Target, the thiamine biosynthesis protein ThiS from Clostridia: MITVNGREIDYNTGMTVIDALKAAGESADAMTLVVVDGKLLPCGQPYMEPLADGARIKLLPIISGG

Starting binder, an antibody Fv: VH: EVKLQESGAELVKPGASVKLSCKASGYSAPYYFMDWVKQRPGQGLEWIGNILTGYNIINYNEKFKNKATLTVDTSSSTAYMQLSSLTSDDSAVYYCARLDLPTDPRIDERDHFWGQGTSVTVSS VL: DIVMTQSQKFMSTSVGDRVSITCKASQNVIDDVSWYQQKPGKSPKPLIYWASKRYTGVPDRFTGSRSGTDFTLTISNVQSEDLADYFCEQDNYQTSTFGAGTKLELK

This is the structural model for those sequences.
């Protein structure tokens, strides 16, 4: 299983972050931070590595003005 | 080895400002959240805010947004917190910490640390 | 804002007992809850992350669990070194909230 903001998604070998987001009905734009297994993804680059089974993905909206 | 080293104890007068530092060492990641936490003697933990390095994105607990100012110097890997208009209620130990970085035992589990704390005493 | 409520401020126990410390989130926080142990004069020490995962080096007598918005830290076979303050904490990277803490004391 992969999780996207706590939603469970079936794991498929070779699945990427983009595949997981699409399966969860989610997307990430320039105002969204993507964290995979506690690691913040590089700015402006799609994460192309295959996910491990059990990976945790968090999407965090950027809240400016704090 | 990953360490958070905080600046030394401060004794300050009411109405003054103080700037606390937290030097991170052993980290290789270019972007991370640094959190600051207040603890008065015998009391619980209060989250002050955090700063995402590299993006200079700052989040404050509403209670502290007119009290604390968070900055970071990425060249020295040092986070700063300035406390302004000090009163006796500001006398506390202040921690820097890496809070709630999800750790995955399959990747890297050791990035979740607290500094040793900085004691600030505001004498009246 | 999210509030983390630890309704028990103090708990008395004896060595060898099993105790459970509770923490309730005011809204759904998924499993983004951590538990910390703090002894007097020391920084908090992390015990549990993602509601139920132990940090490396934490004894297996410490168990975290979740039921909806209710979170529990259970200490089985309490040892004298376990007498400390315990805090739950929710963090979503953009805000963090601590419970008020529960002090575990000897009878």
């Amino acid at each position: 299983m992969i999780t996207v903001n706590g939603r469970e998604i079936d794991y498929n070998t070779g699945m990427t972050v983009i595949d997981a987001l699409k399966a969860a009905g989610e997307s990430a734009d320039a105002m969204t931070l993507v964290v995979v297994d506690g690691k913040l993804l590089p700015c402006g680059q799609p994460y192309m590595e295959p996910l491990a089974d059990g990976a945790r993905i968090k999407l965090l909206p950027i809240i400016s003005g704090g | 080895e990953v360490k958070l080293q905080e600046s030394g104890a401060e004794l300050v007068k009411p109405g003054a400002s103080v700037k606390l530092s937290c030097k991170a060492s052993g980290y290789s990641a270019p972007y991370y959240f640094m959190d600051w936490v207040k603890q008065r003697p015998g009391q619980g933990l209060e989250w002050i805010g955090n700063i995402l390095t590299g993006y200079n994105i700052i989040n404050y607990n509403e209670k502290f947004k007119n009290k604390a100012t968070l900055t970071v110097d990425t060249s020295s890997s040092t986070a700063y917190m300035q406390l302004s208009s000090l009163t006796s209620d500001d006398s506390a130990v202040y921690y820097c910490a890496r809070l709630d970085l999800p750790t995955d035992p399959r990747i890297d589990e050791r990035d979740h640390f607290w500094g040793q704390g900085t004691s600030v005493t505001v004498s009246s | 804002d999210i509030v983390m409520t630890q309704s028990q401020k103090f708990m008395s126990t004896s060595v060898g007992d099993r105790v459970s410390i509770t923490c309730k989130a005011s809204q759904n926080v998924i499993d983004d809850v951590s538990w910390y142990q703090q002894k007097p004069g020391k920084s908090p020490k992390p015990l549990i992350y993602w509601a139920s995962k132990r940090y490396t080096g934490v004894p297996d007598r410490f168990t975290g669990s979740r039921s909806g918005t209710d979170f529990t830290l259970t200490i089985s076979n309490v040892q004298s070194e376990d007498l400390a303050d315990y805090f739950c904490e929710q963090d979503n990277y953009q805000t963090s909230t601590f419970g008020a803490g529960t002090k575990l004391e000897l009878k």

The target site includes Leu33, Val35, Lys58 and Leu60 on strands, the loop from Asp37 to Leu40, and Gly6, Glu8, Arg56 and Ile62. Binder residues are marked HC (heavy chain) or LC (light chain), numbered sequentially along each chain; unmarked residues are the target's.

Every structure and binding effect here is predicted from modelled interfaces, and none is measured. The starting design has no reliable placement on the target.

What happens with tryptophan in place of HC Phe33 and lysine in place of LC Tyr93?

Prediction: The modelled interface deteriorates, and the starting design stays. One mutation enlarges an aromatic side chain and the other trades a ring for a charge, but neither design docks convincingly, so contacts offer no explanation.

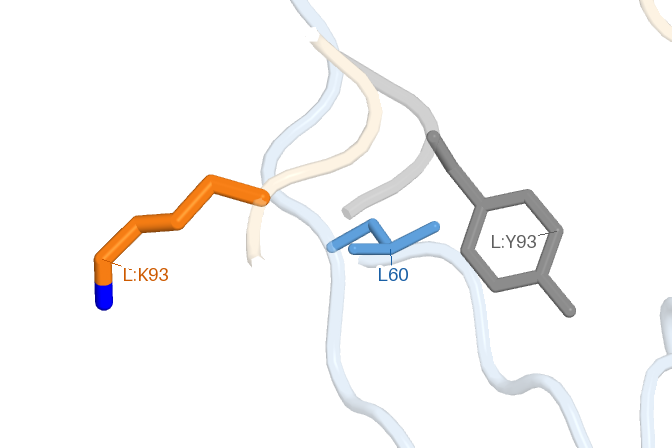
Lysine in place of LC Tyr93 near target Leu60, with the old side chain gray, the new one orange and the target blue. Dashes in these pictures mark polar contacts in a single prediction; the discussion ignores those that don't recur across predictions.

How about lysine in place of HC Tyr31 and glycine in place of HC Arg106?

Prediction: The modelled interface is essentially unchanged. HC Lys31, in CDR-H1, now rests against Leu40, while HC Gly106 makes no lasting contact. With no clear gain, neither mutation is kept.

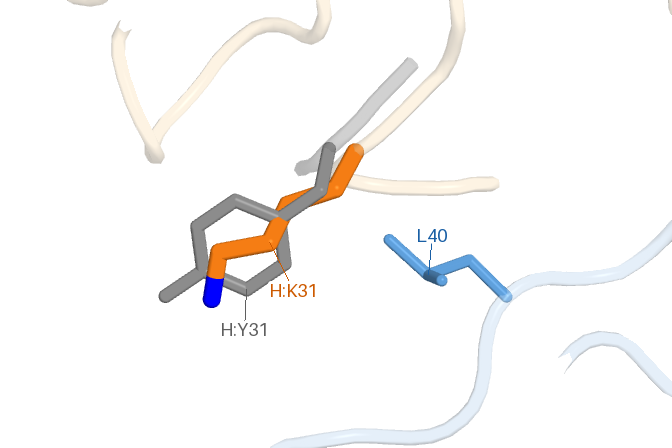
Lysine in place of HC Tyr31, with target Leu40.

What does glycine in place of HC Asp104 do?

Prediction: The predicted effect is neutral. Removing this acidic side chain from CDR-H3 leaves the binder's placement unresolved, and the starting design remains the best so far.

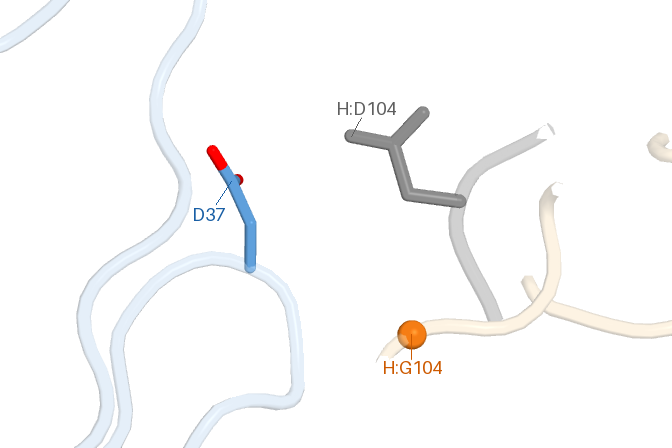
Glycine in place of HC Asp104, with target Asp37.

And asparagine in place of LC Gln94?

Prediction: The effect is predicted to be negative, so the mutation is dropped. This CDR-L3 side chain keeps its amide but shortens by one carbon. Without a dependable pose before or after, the cause is unclear.

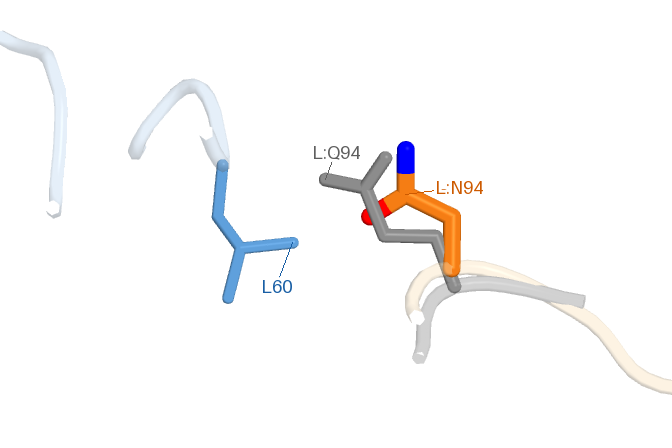
Asparagine in place of LC Gln94, with target Leu60.

What comes of leucine in place of HC Phe33 and arginine in place of HC Leu52?

Prediction: The modelled interface improves greatly, and this becomes the best design so far. The binder now has a defined pose. HC Arg52, in CDR-H2, lies against Leu60 and hydrogen-bonds to the backbone of Pro61, while HC Leu33, in CDR-H1, makes no persistent target contact. This design alone cannot show which mutation matters.

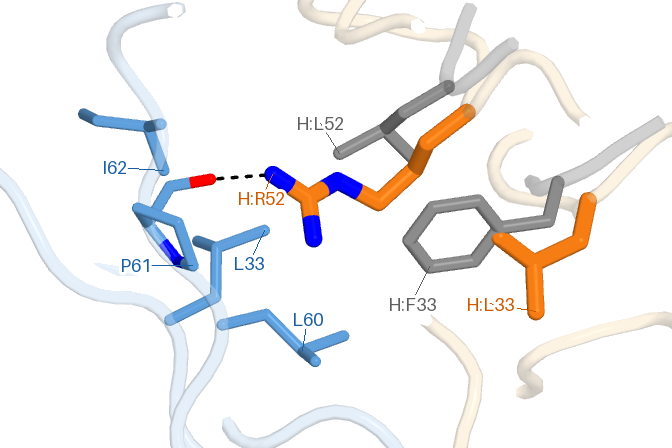
Arginine in place of HC Leu52 and leucine in place of HC Phe33, with target Leu33, Leu60, Pro61 and Ile62.

What follows from histidine in place of HC Tyr31 and asparagine in place of LC Asp31?

Prediction: The predicted effect is strongly negative, and both are discarded. HC Tyr31 rests on Leu40, and LC Asp31, in CDR-L1, forms a salt bridge with Arg56; the mutant has no trustworthy pose. Neutral asparagine cannot pair charges with arginine, and histidine offers leucine a smaller, more polar ring. Either could contribute.

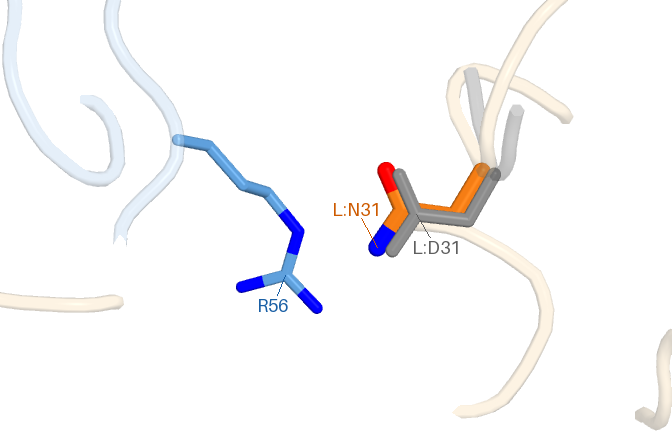
Asparagine in place of LC Asp31, with target Arg56.

How does the design fare with phenylalanine in place of HC Tyr55 and glycine in place of LC Tyr93?

Prediction: The modelled interface deteriorates sharply, and the pair is set aside. HC Tyr55, in CDR-H2, covers Leu33 and Ile62, while LC Tyr93, in CDR-L3, lies across Val35, Lys58 and Leu60. After mutation the pose is uncertain. Phenylalanine loses only a hydroxyl and glycine the whole ring, making glycine the likelier cause.

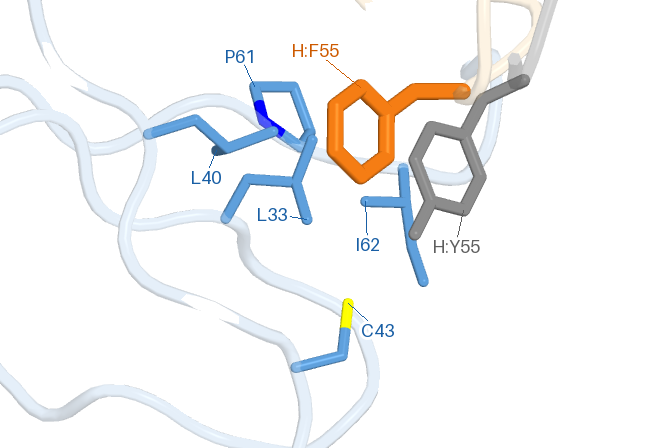
Phenylalanine in place of HC Tyr55, with target Leu33, Leu40, Cys43, Pro61 and Ile62.

What about methionine in place of HC Arg52, asparagine in place of HC Leu101 and tyrosine in place of HC Pro102?

Prediction: A large negative effect is predicted, and none is kept. Beforehand, HC Arg52 bonds to Pro61, HC Leu101 grazes Gly38 and Leu40, and HC Pro102 makes a backbone-to-backbone hydrogen bond with Leu40. The mutant has no settled pose. Proline may hold CDR-H3 in shape for that bond, though the three mutations cannot be separated.

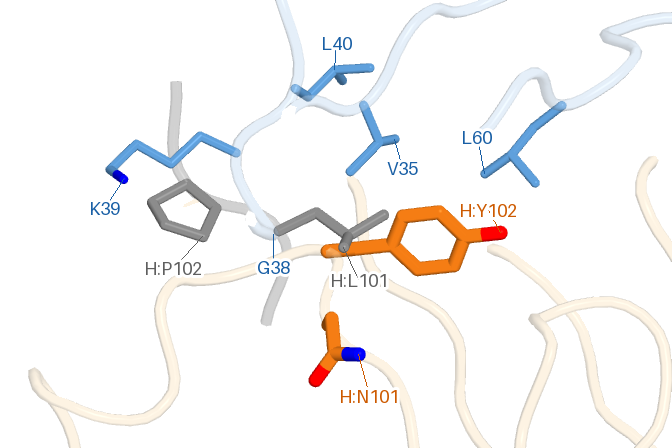
Tyrosine in place of HC Pro102 and asparagine in place of HC Leu101, with target Val35, Gly38, Lys39, Leu40 and Leu60.

What if there is glycine in place of HC Arg52, glycine in place of HC Asp104 and proline in place of LC Ile30?

Prediction: The modelled interface deteriorates severely, leaving the best design so far as it is. The original residues contact Leu60 and Pro61 (HC Arg52), Lys39 faintly (HC Asp104), and Gly6 and Glu8 (LC Ile30). The mutant cannot be placed reliably. Glycines may loosen the heavy-chain loops, and proline may distort CDR-L1.

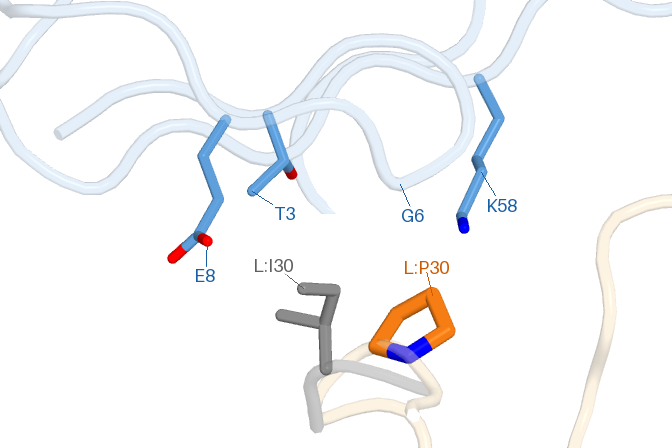
Proline in place of LC Ile30, with target Thr3, Gly6, Glu8 and Lys58.

What is the effect of leucine in place of HC Arg52?

Prediction: The predicted effect is positive, and the mutation is carried forward. HC Leu52 only brushes Leu33 and Leu60, the hydrogen bond to Pro61 disappears, and HC Ile57 loses its contact with Ile63. Those losses do not explain a gain, although an uncharged side chain may suit this hydrophobic patch better.

Since leucine is the original residue, the design now differs from the start only by HC Leu33, which therefore accounts for the gain so far. It presumably acts indirectly, perhaps by letting neighbouring loops settle.

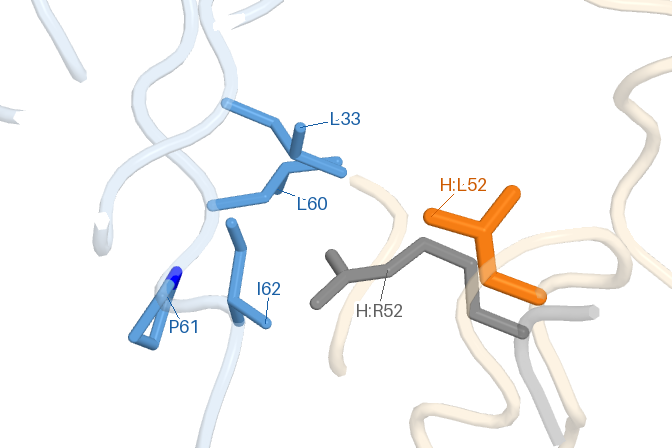
Leucine in place of HC Arg52, with target Leu33, Leu60, Pro61 and Ile62.

Where do isoleucine in place of HC Leu101 and serine in place of LC Asp32 lead?

Prediction: The modelled interface deteriorates substantially, and neither is retained. HC Leu101 lightly touches Gly38 and Leu40, and LC Asp32 forms a salt bridge with Lys58; the mutant lacks a clear pose. Losing the charge pair is a plausible cause, though isoleucine's branching next to the backbone could also disturb CDR-H3.

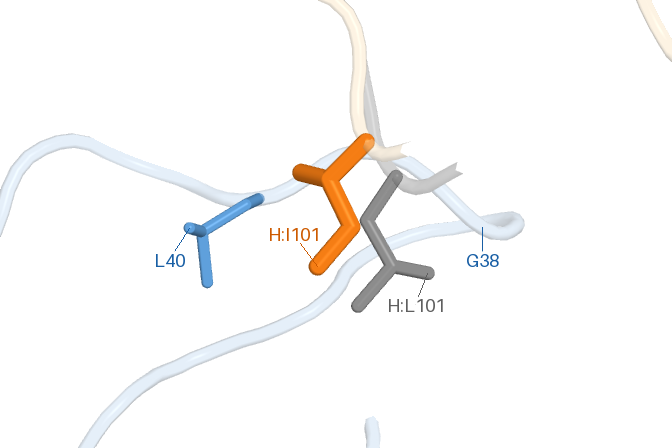
Isoleucine in place of HC Leu101, with target Gly38 and Leu40.

What results from threonine in place of HC Asp108, alanine in place of LC Ile30 and aspartate in place of LC Asn92?

Prediction: The modelled interface improves, and all three enter the best design so far. HC Thr108 gives up the aspartate's faint contact with Lys39. LC Ala30 still sits on Gly6 but no longer reaches Glu8. LC Asp92 skims Lys58, as the asparagine does, and now Leu60 too. Extra negative charge near Lys58 may help, but no salt bridge appears there and no single mutation can be credited.

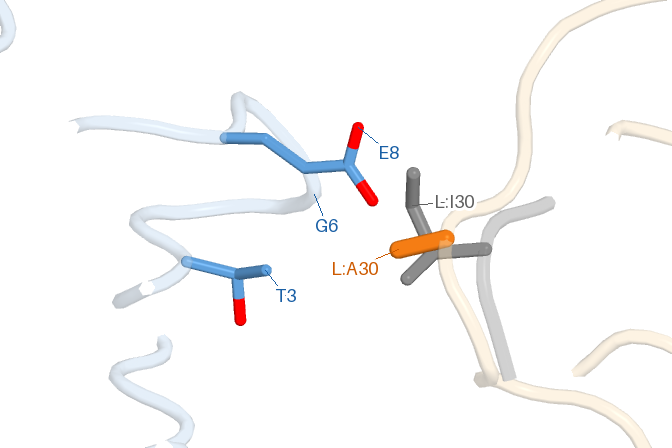
Alanine in place of LC Ile30, with target Thr3, Gly6 and Glu8.

How do tryptophan in place of HC Tyr31 and isoleucine in place of LC Asp31 turn out?

Prediction: Their predicted effect is negative, so both are left behind. HC Trp31 keeps the contact with Leu40. LC Ile31 still lies against Arg56 but cannot form the salt bridge. Arg56 instead gains a salt bridge with LC Asp32 and a hydrogen bond with LC Tyr93, and LC Trp50 meets Gly38. These additions apparently fail to offset the lost charge pair or the bulkier tryptophan.

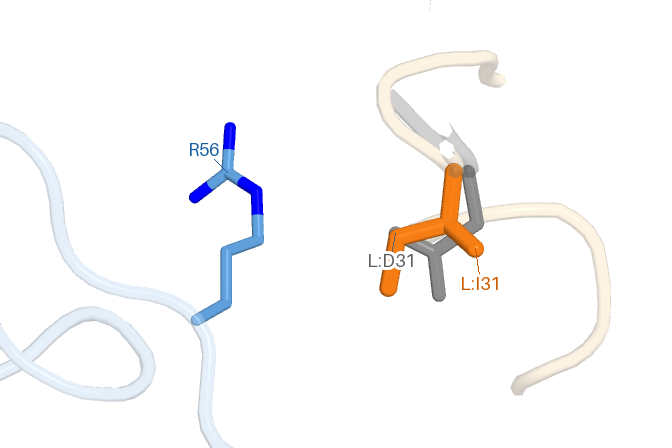
Isoleucine in place of LC Asp31, with target Arg56.

What does glycine in place of LC Tyr93 do by itself?

Prediction: The modelled interface deteriorates steeply, and the tyrosine stays. Its ring spans Val35, Lys58 and Leu60, whereas glycine merely grazes Leu60. This mutation stands alone, so the position clearly matters in the model, probably because a broad ring covers these exposed strand side chains.

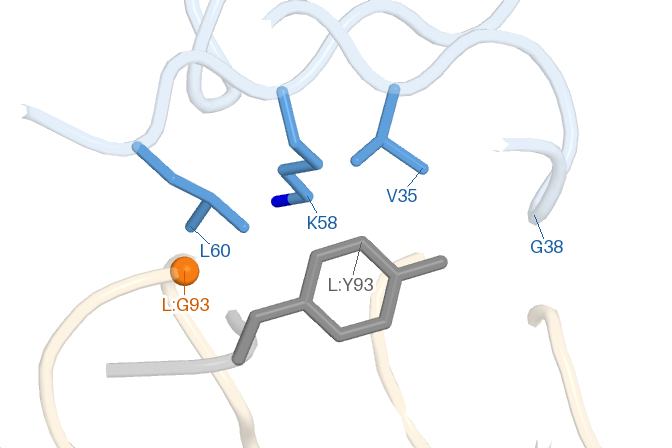
Glycine in place of LC Tyr93, with target Val35, Gly38, Lys58 and Leu60.

What happens with aspartate in place of HC Ile58 and serine in place of HC Pro102?

Prediction: The predicted effect is negative, and the pair is not adopted. HC Asp58 turns a glancing contact with Ser64 into a hydrogen bond involving the backbone. HC Ser102, however, only brushes Gly38, Lys39 and Leu40, losing proline's backbone bond to Leu40, and HC Thr103 comes away from Leu40 too. A more flexible CDR-H3 may be responsible, though the proline is never changed alone.

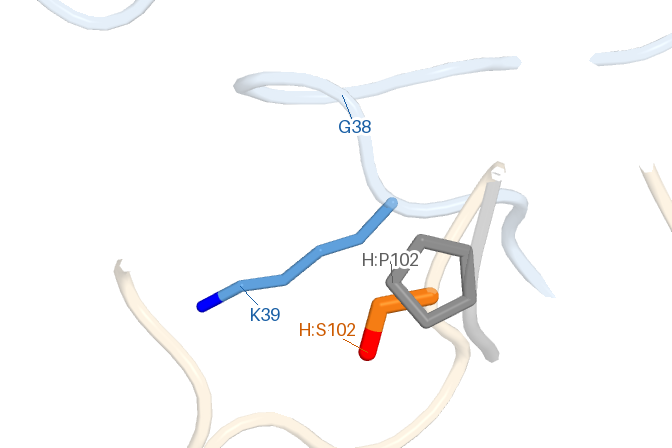
Serine in place of HC Pro102, with target Gly38 and Lys39.

The best design overall carries HC Leu33, HC Thr108, LC Ala30 and LC Asp92. Its modelled interface is confidently placed and greatly improved over the start.

Final sequence: VH: EVKLQESGAELVKPGASVKLSCKASGYSAPYYLMDWVKQRPGQGLEWIGNILTGYNIINYNEKFKNKATLTVDTSSSTAYMQLSSLTSDDSAVYYCARLDLPTDPRITERDHFWGQGTSVTVSS VL: DIVMTQSQKFMSTSVGDRVSITCKASQNVADDVSWYQQKPGKSPKPLIYWASKRYTGVPDRFTGSRSGTDFTLTISNVQSEDLADYFCEQDDYQTSTFGAGTKLELK

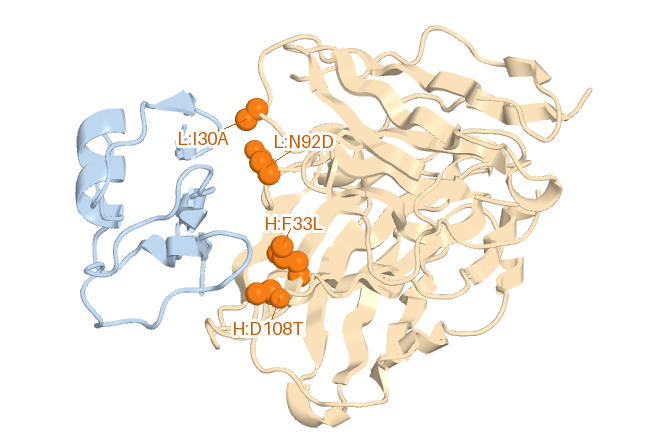
The final complex, with the target pale blue, the binder pale orange and the side chains that differ from the start as orange spheres.

What does this target want from a binder?

The predictions favor aromatic cover for its hydrophobic surface: LC Tyr93 over Val35, Lys58 and Leu60, HC Tyr55 over Leu33 and Ile62, and HC Tyr31 on Leu40. LC Gln94 adds packing on Leu60, and HC Ile57 on Ile62. Charged target residues meet opposite charges, with LC Asp31 at Arg56, LC Asp32 at Lys58 and framework LC Arg66 at Glu8, while LC Trp50 lies against Asp37 and Arg56. CDR-H3 holds the target loop through backbone hydrogen bonds, HC Pro102 to Leu40 and HC Ile107 to Lys39, with HC Thr103 resting on Leu40.

Designs with a single difference favor leucine over phenylalanine at HC 33, leucine over arginine at HC 52, and tyrosine over glycine at LC 93. Combined mutations more tentatively argue against neutralizing LC Asp31 or LC Asp32 and against replacing HC Pro102. An added hydrogen bond alone is no assurance of a better predicted interface.